Mutational analysis of a minibinder against a Prevotellaceae transcriptional regulator

The target was a transcriptional regulator from Prevotellaceae, possibly a single domain of the protein.

Target sequence: MADKTISDDKYYYVISEVAQILGVSETLLRYWEKEFPQQITPKKGSRGVRRYTKEDIEKIRTIYDLVKVRGLKLAAAREVLKQNKQGTAQPLEAIQRLRKVKEELVAMKRALESM

Starting minibinder sequence: MSPEERRRWERKYRRILRRIRRLERNVRSGQRAIARLRRDGPDSPAAQREIRRLIRGIDRDLREVDELVRLAYELALQ

Predicted structure:
Amino acid sequence: MADKTISDDKYYYVISEVAQILGVSETLLRYWEKEFPQQITPKKGSRGVRRYTKEDIEKIRTIYDLVKVRGLKLAAAREVLKQNKQGTAQPLEAIQRLRKVKEELVAMKRALESM
Amino acid sequence: MSPEERRRWERKYRRILRRIRRLERNVRSGQRAIARLRRDGPDSPAAQREIRRLIRGIDRDLREVDELVRLAYELALQ
């Protein structure tokens, strides 16, 4: 799938880049920002433009998985995320470790294929 | 959740963590192998066999990541 690689040299992303990375509309991202205010808190930069960090993108990926892949209603997704924020739902931390592993495996495969 | 259900949940979670740690070790080992291949040159028949073996291992590990994500979400939702 055409998932744009997150660069280590980039401090922040604008909403259009986040939408492209995640494969969702900007409208949906603005809606989720409203509905998940404790998870999605991008800082505003020059002229009030939202700036998303890698951590913001990972939180949005988790919301995507809960809502779109697992089919949770928004209230249920908020409750799962609330439990993880309080340290009671450690499996979400495991998922973040797994995403990092996946990124590294993909990079390794690409390197080997170029040889 | 009953105490018995909680113990089963905890065993499943610890198993997921062990499998993640194995994947993380495989990443480090693979990164070292890639560094050796770059240093020594990848062109010999032996190096090309190693490259193919490493790619097969990575593909297995990618499938394992997908499975572990699924299992971790199942635990998060209980």
């Amino acid at each position: 799938m055409a998932d744009k690689t997150i660069s280590d040299d980039k401090y922040y992303y604008v909403i259009s880049e986040v939408a492209q990375i995640l494969g969702v509309s900007e409208t949906l991202l603005r809606y989720w920002e409203k509905e998940f205010p404790q998870q999605i808190t991008p800082k505003k930069g020059s002229r009030g433009v939202r700036r998303y960090t890698k951590e913001d993108i990972e939180k949005i990926r988790t919301i995507y998985d809960l809502v779109k892949v697992r089919g949770l209603k928004l209230a249920a997704a908020r409750e799962v995320l609330k439990q993880n924020k309080q340290g009671t739902a450690q499996p979400l931390e495991a998922i973040q470790r797994l995403r990092k592993v996946k990124e590294e495996l993909v990079a390794m495969k690409r390197a080997l294929e170029s040889m | 959740m009953s105490p018995e259900e909680r113990r089963r949940w905890e065993r499943k979670y610890r198993r997921i963590l062990r499998r993640i740690r194995r994947l993380e070790r495989n990443v480090r080992s693979g990164q070292r192998a890639i560094a050796r291949l770059r240093r020594d040159g990848p062109d010999s028949p032996a190096a090309q066999r190693e490259i193919r073996r490493l790619i097969r291992g990575i593909d297995r590990d990618l499938r394992e990541v997908d499975e572990l994500v699924r299992l971790a979400y199942e635990l998060a939702l209980q």

All structures and binding effects described here are model predictions, and experiments might show otherwise.

The first candidate, R38M with L62F, was flagged as probably indistinguishable from the starting design, which remained the baseline. On the binder's first helix, M38 settled against target M115, which the arginine had only grazed. On the second helix, F62 kept the leucine's contacts with target K102 and L105 and also reached V106, but the wider coverage brought no evident benefit.

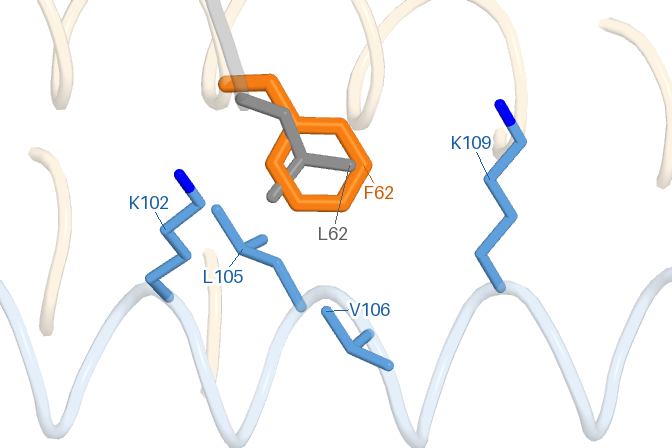
L62F beside target K102, L105, V106 and K109, with the old side chain gray, the new one orange and target residues blue. These views use one predicted model apiece and draw its polar contacts as dashes; a bond that most other predictions lack is treated as absent in the text.

The L37F and L77V variant was predicted to be no different from the baseline in binding. In the first helix, F37 added target L112 to the leucine's contact with M115. Near the binder's C-terminus, the smaller V77 still met target L72. Both sites stayed hydrophobic, which may explain the tolerance.

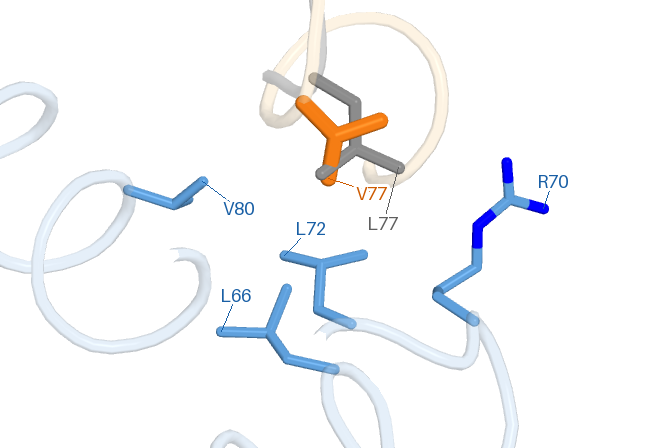
L77V with target L66, R70, L72 and V80.

With Y13S and I58Q, the model had the binder holding the target about as well as before. Binder Y13 had lain against target Q90 and P91 and hydrogen-bonded to the Q90 backbone, whereas serine merely brushed A89. Binder Q58 retained the isoleucine's contacts with target L105 and M108 and hydrogen-bonded to the K109 backbone. The tyrosine's interactions thus appeared dispensable.

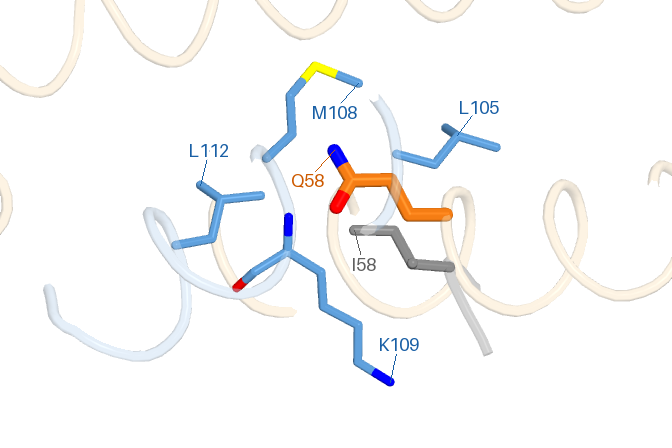
I58Q with target L105, M108, K109 and L112.

The candidate carrying E24Y and Y73D was flagged as probably far looser than the baseline. It could not be placed reliably on the target, so its contacts were unknown. Binder E24 had formed a salt bridge with target R97. Binder Y73 had hydrogen-bonded to target D65 and R99 while resting against D65, L66, R70, L92 and I95. A short, acidic aspartate might suit that partly hydrophobic site poorly, especially near target D65, but the loss of the salt bridge could also have been responsible.

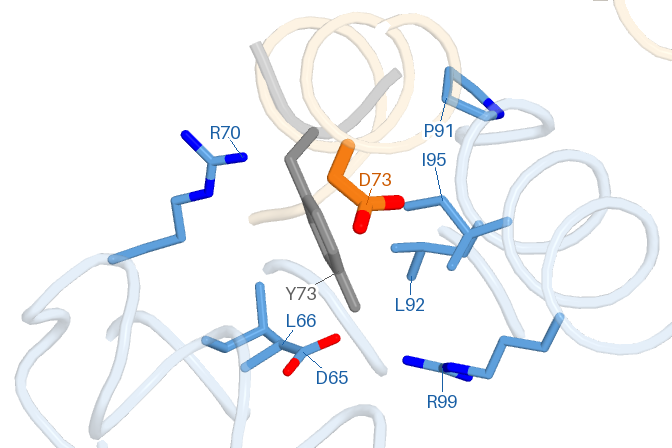
Y73D, with the variant overlaid on the earlier design's pose, beside target D65, L66, R70, P91, L92, I95 and R99.

The L17I and I51V variant matched the baseline in predicted binding. Binder position 17 remained at the fringe of target A94 and R97, and V51 in the second helix reached target L112 and M115 as isoleucine had. Binder R21 came close to the similarly charged target R97 without apparent cost.

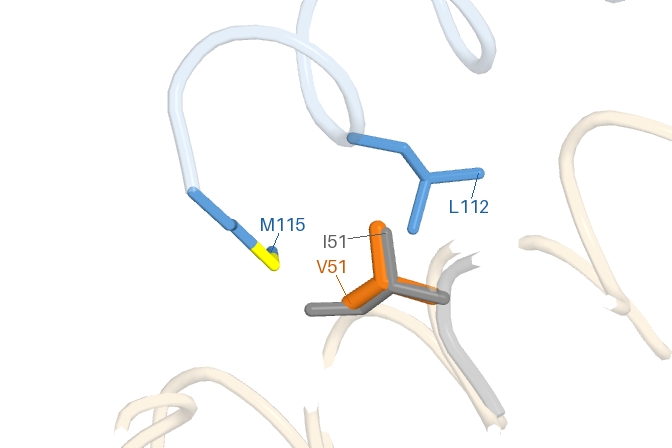
I51V with target L112 and M115.

Combining Y13L and I20V left computed binding about the same. Binder L13 covered target Q90 and P91 but could not form the tyrosine's hydrogen bond. The shorter V20 lost target A94 while keeping R97 and L98, suggesting that a modest hydrophobic side chain sufficed there.

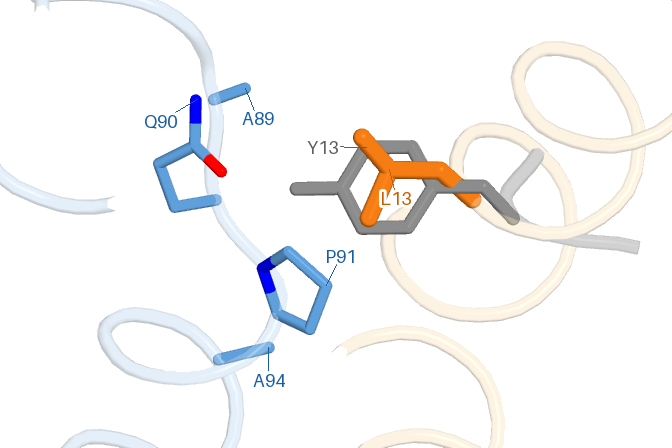
Y13L with target A89, Q90, P91 and A94.

A candidate with L17N, L23E, I58S and L62D was judged probably indistinguishable from the baseline. Binder positions 17 and 23 stayed peripheral. Binder S58 gave up most of the isoleucine's packing on target L105, M108 and K109, while D62 exchanged its L105 contact for a salt bridge with K102. Elsewhere, binder V65 gained target V101 and binder Y73 lost target L92. The new charge pair may have offset the reduced hydrophobic contact.

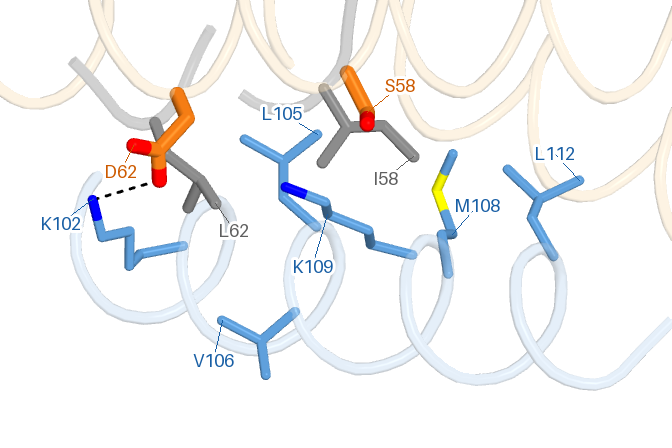
I58S and L62D with target K102, L105, V106, M108, K109 and L112.

The variant bearing I34F, I51W, L54I and I58M was computed to be neither stronger nor weaker than the baseline. Binder F34 extended from target M108 and L112 to A111 and M115. Binder W51 traded target M115 for E113 and hydrogen-bonded to the L112 backbone, which I54 and M58 also flanked through contacts with that leucine. Binder V65 gained target V101, but binder V27 lost target M108. This hydrophobic patch seemed to accept extra bulk without rewarding it.

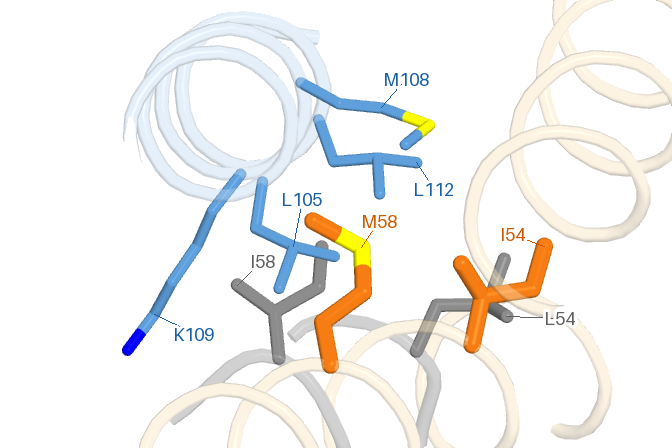
I58M and L54I with target L105, M108, K109 and L112.

With I20L, L37F, L54V and R70E, expected binding again changed little. Binder L20 and V54 preserved their predecessors' contacts, and F37 once more added target L112. Reversing the charge at binder position 70 turned a glancing approach to the target's own R70 into a salt bridge. Binder L77 gained target V80, but binder Y73 lost both target L92 and its hydrogen bond to R99, so gains and losses may have cancelled.

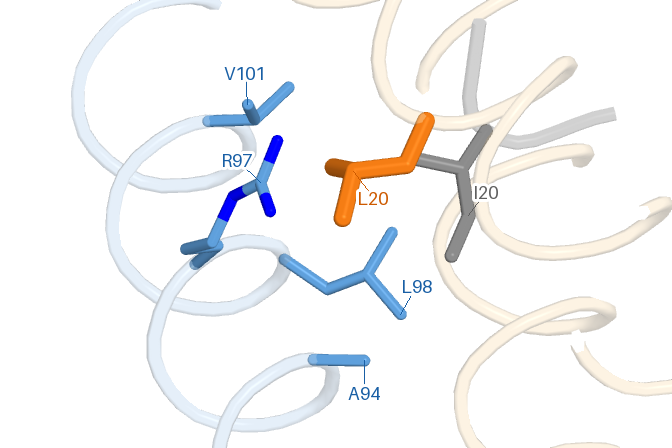
I20L with target A94, R97, L98 and V101.

The G30A and A76I pair was flagged as probably equivalent to the baseline. The methyl group of binder A30 met target M108, which glycine had scarcely reached, and I76 added target V80 to P91 and L92. Meanwhile, binder Y73 and L75 lost target L92 and P91, respectively, suggesting that packing was largely redistributed.

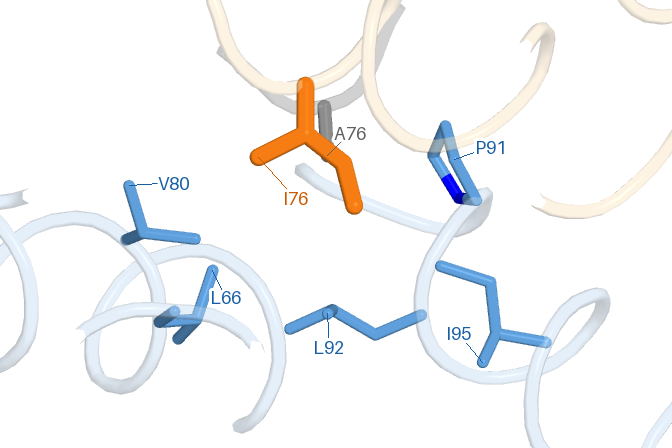
A76I with target L66, V80, P91, L92 and I95.

The N26E, V27I, I34K and L37V variant was no different from the baseline in modelled binding. Along the first helix, E26 lost a marginal contact with target M108, and both I27 and K34 left that methionine, gaining V101 and M115, respectively. Binder V37 largely withdrew from target M115, while binder L23 gained target V101. The aliphatic stem of K34 still lay against target L112, perhaps standing in for isoleucine.

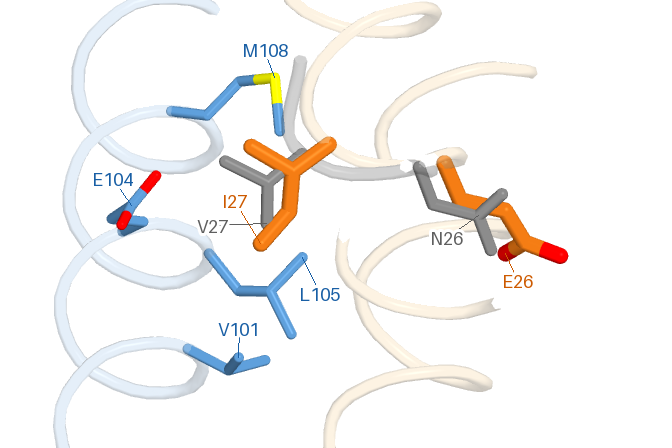
V27I and N26E with target V101, E104, L105 and M108.

With E10D, Y13M, I20V and R63A, the binder was predicted to bind the target better, and this candidate became the baseline. Binder positions 10 and 63 had no persistent target contact before or after. The flexible M13 lay against target Q90 and P91 without the tyrosine's hydrogen bond, and V20 kept R97 and L98 but lost A94. These contacts resembled those of the neutral Y13L and I20V pair, so they did not explain the gain, and no single mutation could be credited.

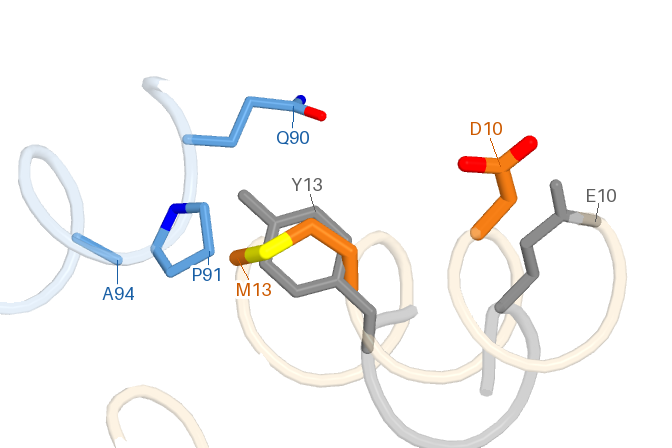
Y13M and E10D with target Q90, P91 and A94.

Adding R38I and I51M gave a candidate flagged as probably indistinguishable from this baseline. Binder R38 now rested on target M115, and isoleucine did likewise. Binder M51 retained target L112 and M115, consistent with a site that accepted hydrophobic side chains of varied shape.

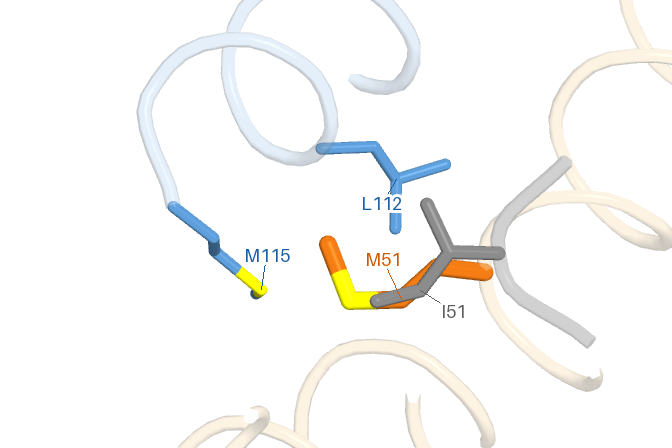
I51M with target L112 and M115.

The M13L, R14K, Q31R and A72L variant was predicted to bind no differently from the baseline. Binder L13 reproduced the methionine's contacts, and position 14 stayed clear of the target. Binder R31 kept target M108 and formed a salt bridge with E104, while binder L72 added target A94 to P91 and I95. The contacts did not reveal why these additions failed to help.

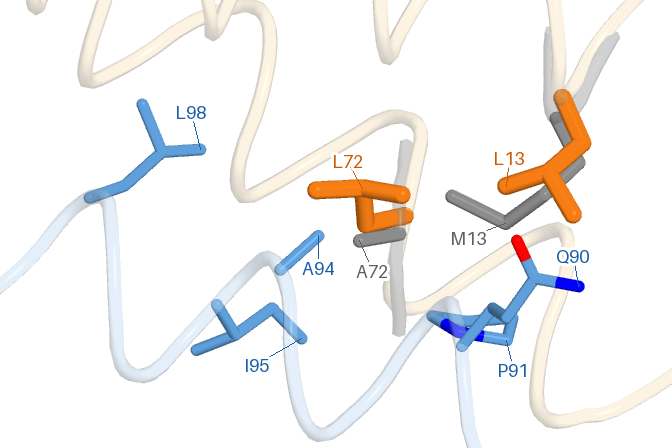
A72L and M13L with target Q90, P91, A94, I95 and L98.

With R38N and L54M, modelled binding stayed about the same. The short, polar N38 nearly lost target M115, whereas binder M54 replaced leucine against target L112. Together with the earlier substitutions, this suggested that position 38 contributed little.

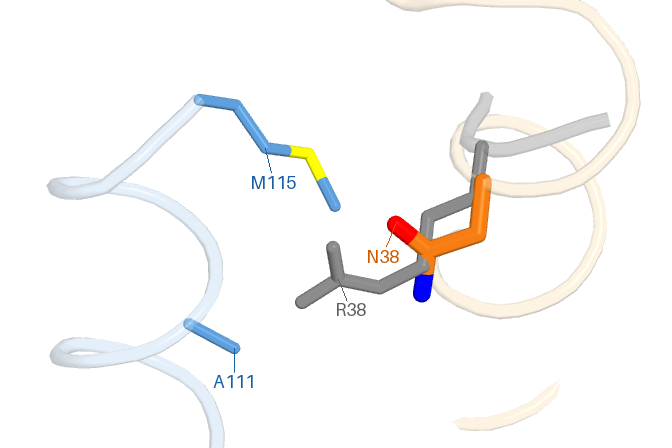
R38N with target A111 and M115.

The combination of D61V, V65P, L68R and Q78R was flagged as probably much looser than the baseline. The binder shifted on the target. Although binder V61 still touched target L105, P65 lost L98 and K102, R68 lost L98, and the terminal R78 lost a faint contact with Q83. The salt bridge from binder D66 to target K102 also disappeared, as did the contacts of binder V69 and A72 with target L98 and I95. Proline lacks the amide hydrogen needed within a helix, and arginine brought charge to a hydrophobic site, so either might have dislodged the second helix.

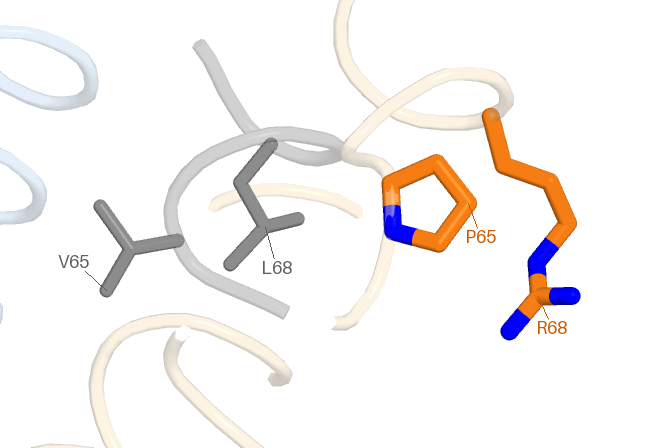
V65P and L68R, with the old binder overlaid on the new pose and no target residue near enough to draw.

The E24P, Q31Y, L37Q and L62M variant was a weaker binder than the baseline in the predictions. Binder P24 lost the salt bridge to target R97 and only skimmed V101 and E104. Binder Y31 and Q37 kept target M108 and M115, respectively, and M62 exchanged K102 for V106. Binder W9 and I34 gained target A89 and M115, but binder R38 and P42 lost M115 and L54 lost L112. Proline may have distorted the first helix. Both candidates that replaced E24 fared worse, which also implicated the salt bridge, although neither isolated it.

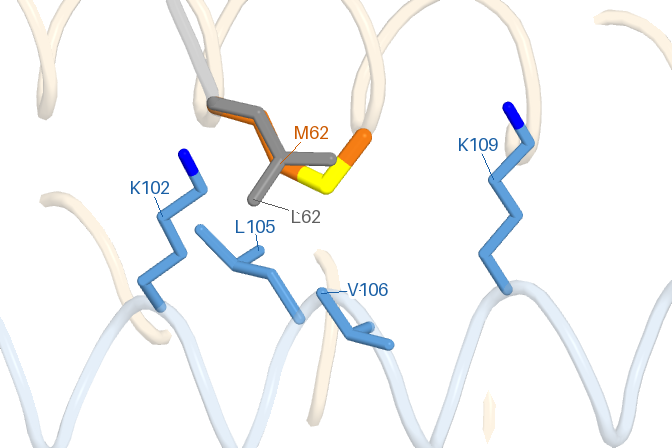
L62M with target K102, L105, V106 and K109.

With D59E and Y73R, the binder was expected to bind the target better, and both mutations were retained. The longer E59 kept the salt bridge to target K109 and also packed against that lysine. Binder R73 left the tyrosine's site around target D65, L66, R70 and I95, formed a salt bridge with target E58, and lay against target R61 despite their like charges. Binder W9 gained target G87, and binder L77 lost target L72. A long, basic side chain able to reach acidic E58 may have suited this region, though E59 could equally have contributed.

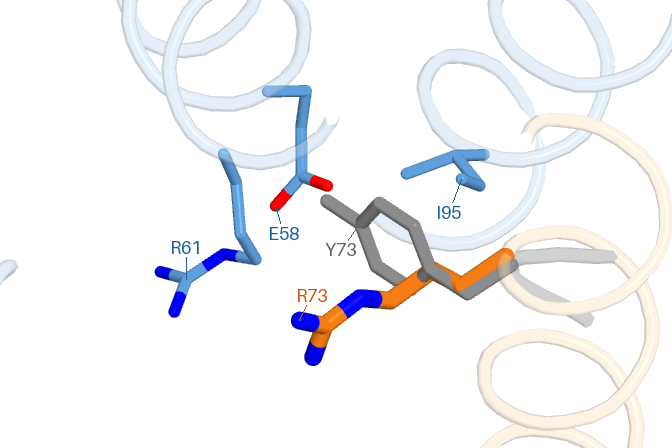
Y73R, with the old binder overlaid on the new pose, beside target E58, R61 and I95.

The best design therefore carried E10D, Y13M, I20V, D59E, R63A and Y73R. It had a confidently modelled interface and was predicted to bind far better than the starting design.

Final sequence: MSPEERRRWDRKMRRILRRVRRLERNVRSGQRAIARLRRDGPDSPAAQREIRRLIRGIERDLAEVDELVRLARELALQ

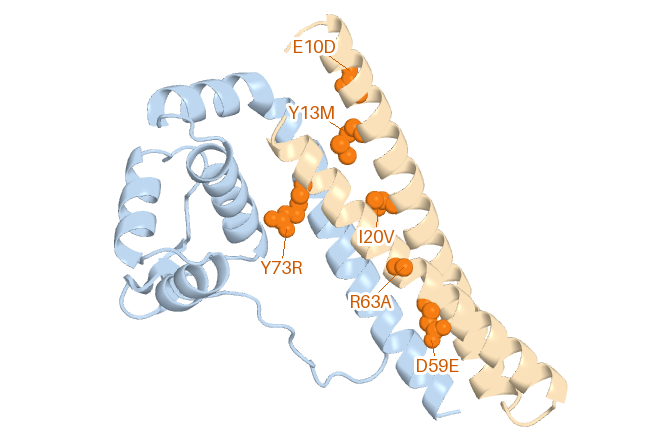
The final complex, with the target pale blue, the binder pale orange and side chains differing from the start as orange spheres.

Overall, the predictions favored two intact binder helices covering the target's hydrophobic stripe from P91 to M115. Mostly nonpolar side chains carried this interface: binder W9, M13, A72 and A76 around target P91 and I95; V20, V65, L68 and V69 on L98; V27, I58 and L62 around L105; and I34, L37, I51, L54 and I55 around L112 and M115. Many tolerated substitution, including polar residues at 13, 34, 58 and 62, and extra bulk gave no clear gain. Alongside the stripe, the predictions favored acidic binder residues at 24, 59 and 66, facing target R97, K109 and K102, and arginine at binder 73, facing target E58. They argued against helical prolines, replacing E24, arginine at 68 and aspartate at 73, although each was tested only alongside other mutations.